A tyrosine on an accessible β-strand marks this site on bacterial methylmalonyl-CoA mutase, with helices bearing charged and polar side chains on either side. The structures and binding effects described here all come from computation, and none has been measured.

Target sequence: MTAPKRILVAKPGLDGHDRGAKIVARALRDAGFEVIYTGLRQTPAQIAQAAVQEDVDAVGLSSLSGAHRELFPAVVRALREAGAGDVLVFGGGVIPQEDAAILLRAGIERLFPPGTDTGEIVRFLRERLGVGEDQGASASSNAAVSSSPSRR

Starting minibinder, 71 residues: DNEGRLERMDDYLQKLKEKYLSPELYLLANFMMRLSMDGTYTAILRINKGVSEKDKKKFIFVHDELVKKFQ

The binder's first strand pairs with the target's, with backbone hydrogen bonds from binder M33 to that tyrosine, Y37, and from binder L35 to target V35. Each trial is compared with the working design, the best variant up to that point.

## Trial 1: positions 27 and 32

L27N/M32V is predicted to bind worse and is dropped. In the binder's second helix, N27 only grazes target T43 and Q46, where leucine rested. In its first strand, M32 reaches target I36, T38, A50 and E54, while the shorter valine keeps only I36. Lost packing is a plausible cause, though neither mutation is tested alone.

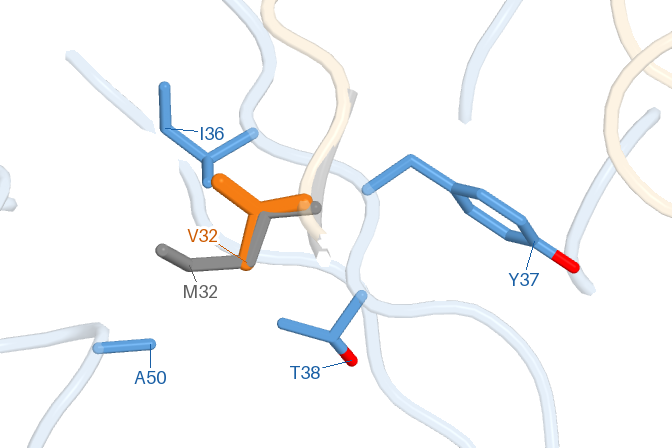
M32V near target I36, T38 and A50, with the old binder overlaid on the new pose (old side chain gray, new orange, target blue). Each close-up shows one of several predicted models, with close polar atoms joined by dashes; a bond that most other predictions lack is treated as absent in the text.

## Trial 2: positions 31 and 37

F31L/M37Q gives a predicted loss and is discarded. Either side chain at binder strand position 31 merely brushes target T38. In the loop, Q37 keeps methionine's contact with target G32 and adds a hydrogen bond to its backbone. These contacts do not explain the loss.

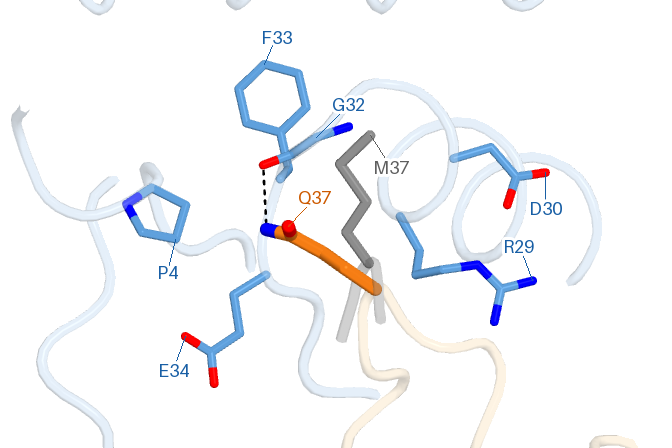
M37Q beside target P4, G32, F33 and E34.

## Trial 3: position 35

With L35N the design is far less likely to bind, by the model, so leucine stays. Binder L35 lies against target A25 and R29 while its backbone pairs with V35. The variant cannot be placed reliably, suggesting that a small polar amide cannot replace this hydrophobic anchor.

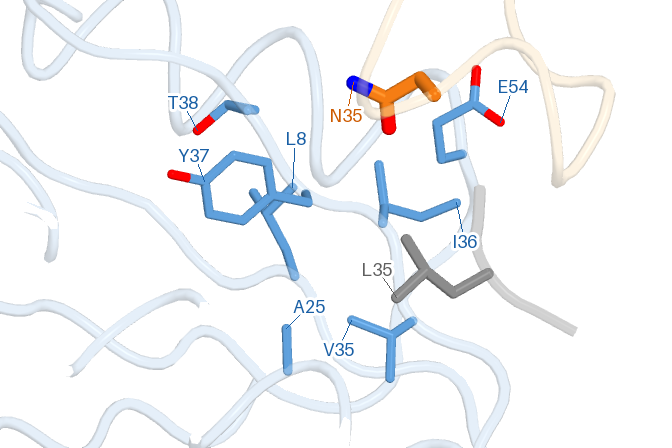
L35N overlaid on the earlier pose, with target A25, V35 and I36.

## Trial 4: position 27

L27P is predicted to bind better and enters the working design. Proline gives up leucine's packing against target T43 and Q46, only skimming Q46, while binder E3 gains a backbone hydrogen bond to target R26. Proline's rigidity may favor a useful local shape. Leucine's contacts look dispensable, making M32V the likelier cause of the loss in trial 1.

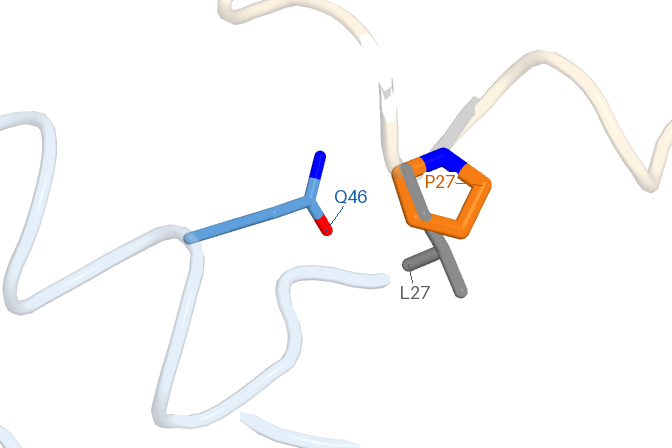
L27P near target Q46, with the old binder overlaid on the new pose.

## Trial 5: positions 17, 38 and 41

K17D/D38T/Y41W brings a large predicted loss and is rejected. Binder K17 and D38 have no stable target contact, whereas Y41, in the second strand, hydrogen-bonds to target R29. The variant has no dependable pose. Tryptophan's bulk and missing hydroxyl could be responsible, but the other mutations might also disturb the fold.

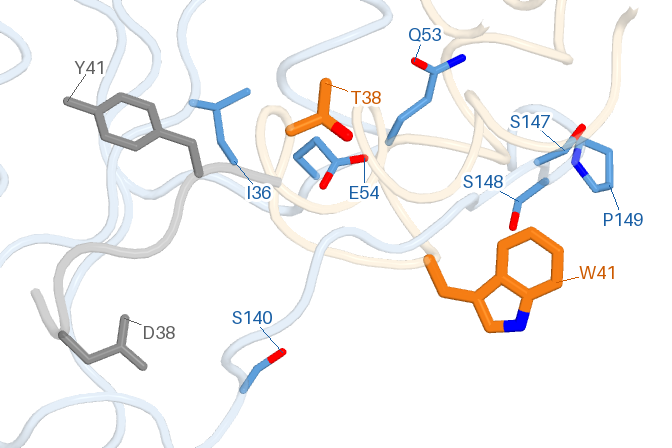
Y41W and D38T overlaid on the earlier pose, with target I36, Q53 and E54.

## Trial 6: positions 33, 45 and 47

M33L/L45Q/I47H is predicted to bind far worse and is not kept. Binder M33 pairs with target Y37 through its backbone, which leucine could also do, yet no convincing complex emerges. Second-strand L45 and I47 make no lasting target contact, so their polar replacements may weaken the binder's own core.

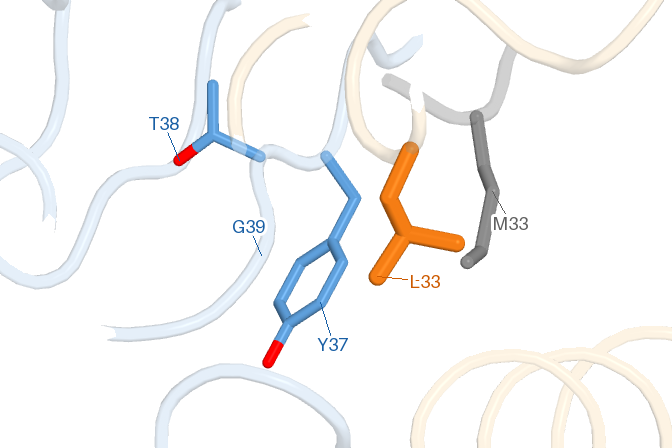
M33L overlaid on the earlier pose, near target Y37, T38 and G39.

## Trial 7: positions 14 and 37

Q14N/M37P yields a predicted gain, and both mutations carry forward. Position 14, in the binder's first helix, stays off the interface. In the loop, methionine touches target G32 and A137, whereas proline nestles against P4, G32, F33 and E34. This broader fit probably drives the gain, although M37P is not isolated.

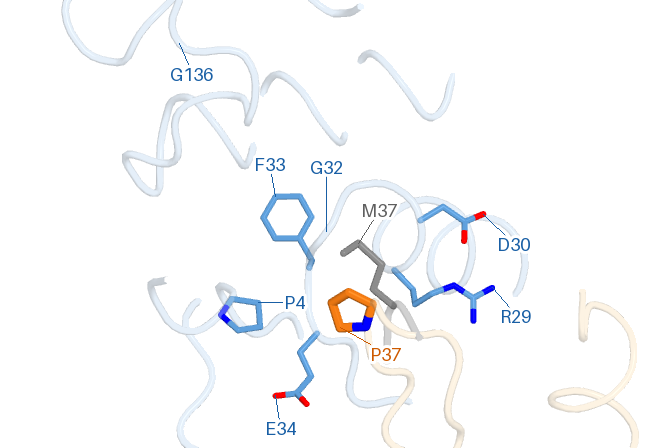
M37P among target P4, G32, F33 and E34.

## Trial 8: positions 10, 26 and 36

By the model, D10Q/Y26A/S36A is less likely to bind, so the working design stands. Binder D10 loses its salt bridge to target K22, Y26 its backbone hydrogen bond to target Q46, and S36 its hydrogen bond to target E34. Easing the repulsion between binder D10 and target D18 apparently does not compensate, nor does a new bridge from binder E7 to K22.

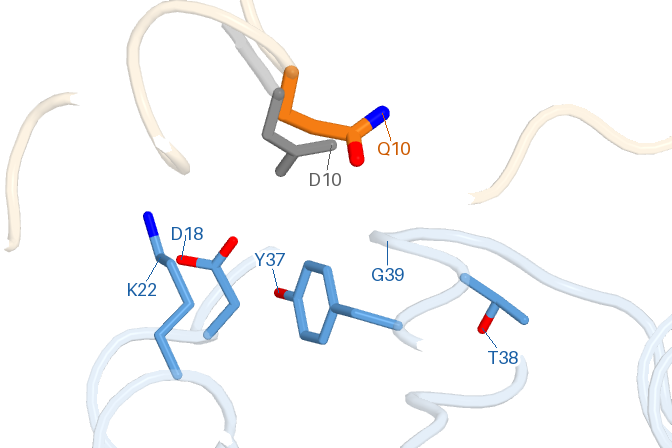
D10Q near target D18, K22 and Y37.

## Trial 9: positions 11, 33 and 48

D11E/M33I/N48Q is predicted to bind better and becomes the working design. Binder position 11 remains out of contact. I33 preserves the backbone bond to target Y37, and its β-branched side chain suits a strand. The longer Q48 reaches from a loop to rest against target Q49, which asparagine only grazes. Either of these last two changes could contribute.

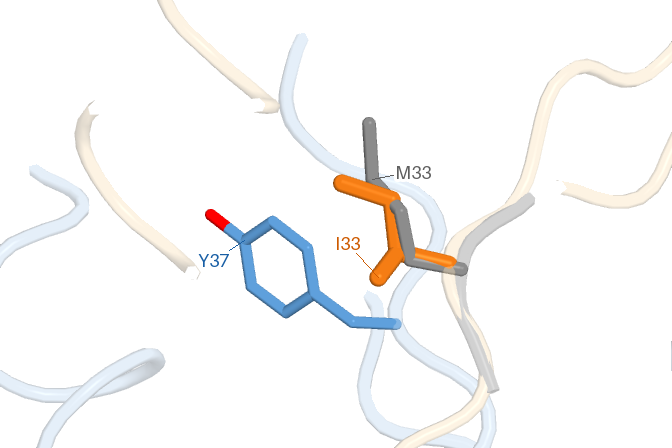
M33I beside target Y37.

## Trial 10: positions 22, 40 and 54

S22E/T40K/K54E leaves predicted binding about the same and is not adopted. These binder positions, in a loop, the second strand and the third helix, make no persistent target contact before or after, which may explain why they tolerate changes of charge.

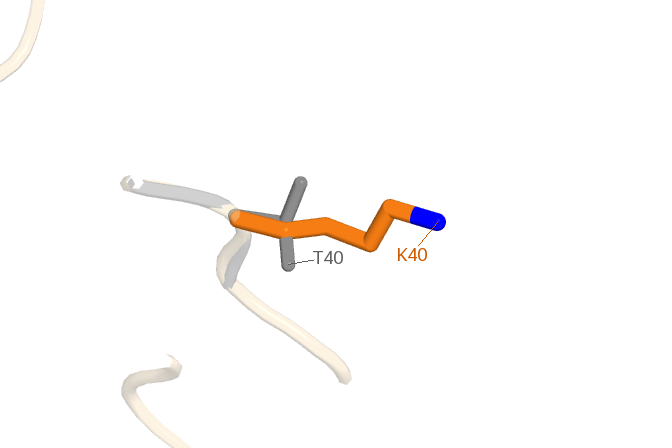
T40K, with no target residue close enough to draw.

## Trial 11: position 36

S36T makes little predicted difference, and serine stays. At the end of the binder's first strand, threonine trades serine's hydrogen bond to target E34 for packing against it, while binder P37 loses its E34 contact. The effects may roughly cancel.

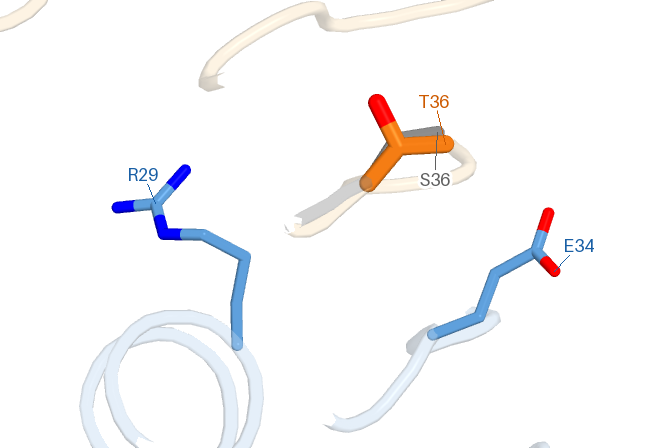
S36T near target R29 and E34.

## Trial 12: position 20

The Y20H variant is about as likely to bind, by the model, and is set aside. Neither ring engages the target from this spot in the binder's first helix.

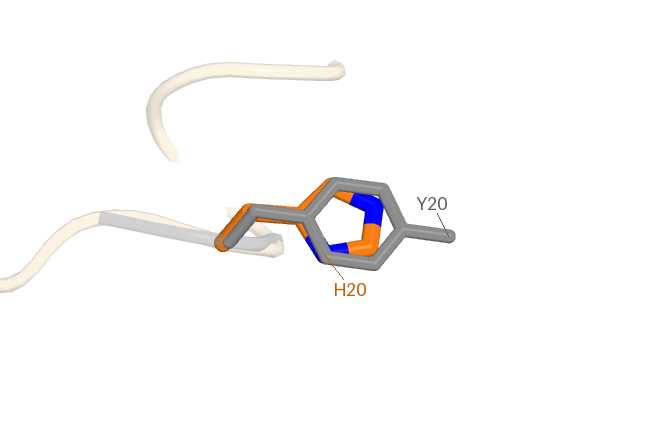
Y20H, with no target residue within drawing range.

## Trial 13: positions 7, 27 and 46

E7D/P27S/R46K is predicted to bind about equally well and is not retained. Binder D7 forms salt bridges with target K22 and R26, where glutamate bridges R26 and leans on K22. S27, like proline, hardly meets the target. Binder K46 loses arginine's bridge to target E54 but hydrogen-bonds to Q53, and binder R34 takes up E54. The charged network seems able to rearrange.

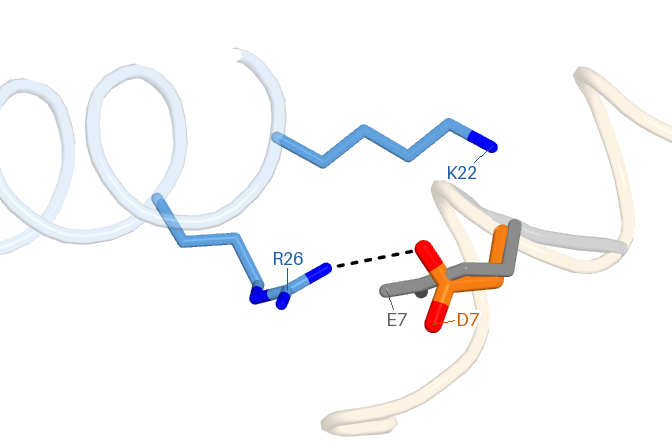
E7D with target K22 and R26.

## Trial 14: positions 33, 34 and 36

I33P/R34Y/S36T causes a large predicted loss and is dropped. Binder P33 retains a backbone bond to target Y37, while Y34 replaces arginine's salt bridge to target E34 with hydrogen bonds to R6 and E34. Binder T36 loses serine's bond to E34. The pose shifts, breaking the links from binder E7, Y26 and L35 to target R26, Q46 and A25, respectively. Since S36T alone is neutral, strand distortion by proline or the lost charge is the likelier cause.

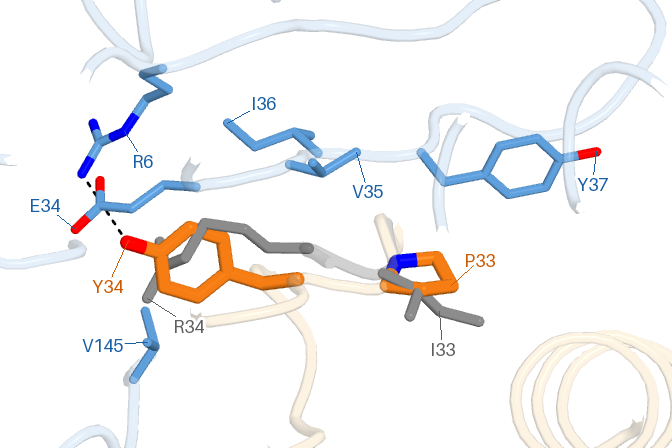
R34Y and I33P near target R6, E34, I36 and Y37, with the old binder overlaid on the new pose.

## Trial 15: positions 17, 28 and 40

With K17M/L28K/T40S, predicted binding holds level and the working design is unchanged. None of these binder positions steadily engages the target, and a new contact between binder Y26 and target R41 brings no evident benefit.

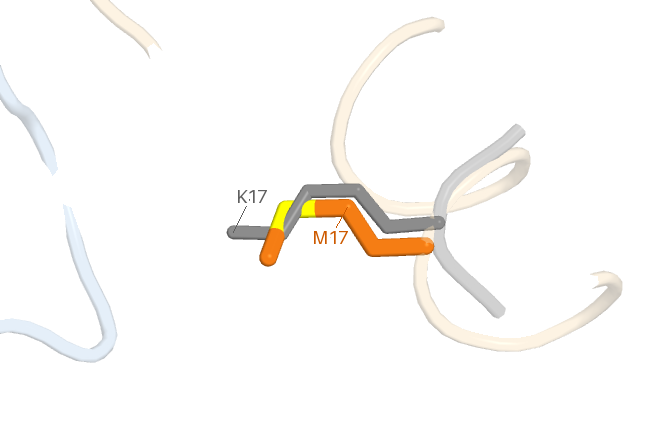
K17M, with no target residue near enough to show.

## Trial 16: position 48

Q48N produces no clear predicted change, so glutamine remains. The shorter binder side chain nearly loses touch with target Q49, apparently at little cost. This points to M33I as the source of the gain in trial 9, though D11E is not excluded.

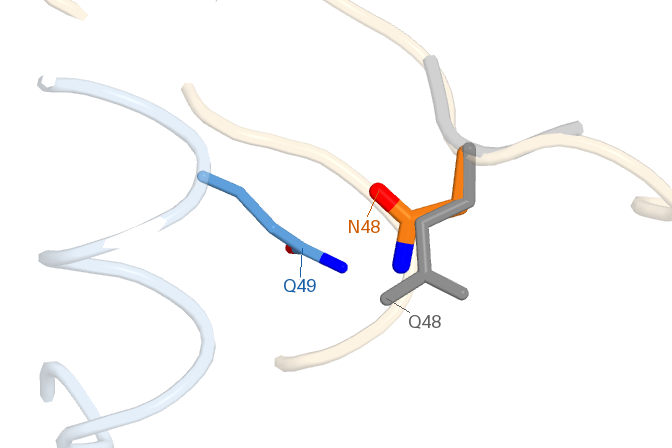
Q48N beside target Q49.

## What the target wants

The best design overall comes from trial 9, carries D11E/Q14N/L27P/M33I/M37P/N48Q, and is predicted to bind far better than the start, with a confidently modelled interface.

Final sequence: DNEGRLERMDEYLNKLKEKYLSPELYPLANFMIRLSPDGTYTAILRIQKGVSEKDKKKFIFVHDELVKKFQ

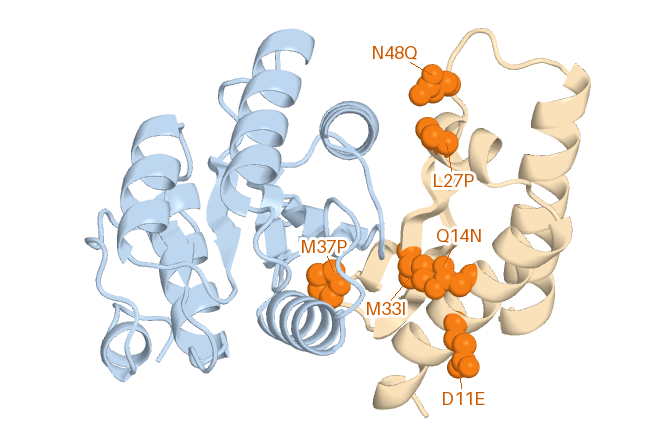
The final complex, with the target pale blue, the binder pale orange and side chains that differ from the start as orange spheres.

The predictions favor a binder strand paired with target V35 and Y37. The clearest side-chain preference is hydrophobic leucine at binder position 35, against target A25 and R29. Proline at 27 also has direct support. Combined mutations suggest a long nonpolar residue at 32, isoleucine at 33, and proline at 37 against target P4 and G32 to E34.

Around that strand, the modelled interface favors acidic binder residues at 7 and 10 facing target R26 and K22, basic ones at 34 and 46 facing target E34 and E54, a small hydroxyl side chain at 36, and probably tyrosine at 41 for target R29. The predictions argue against asparagine at binder position 35 and, less certainly, against shortening 32, placing proline within the pairing strand, or making 45 and 47 polar.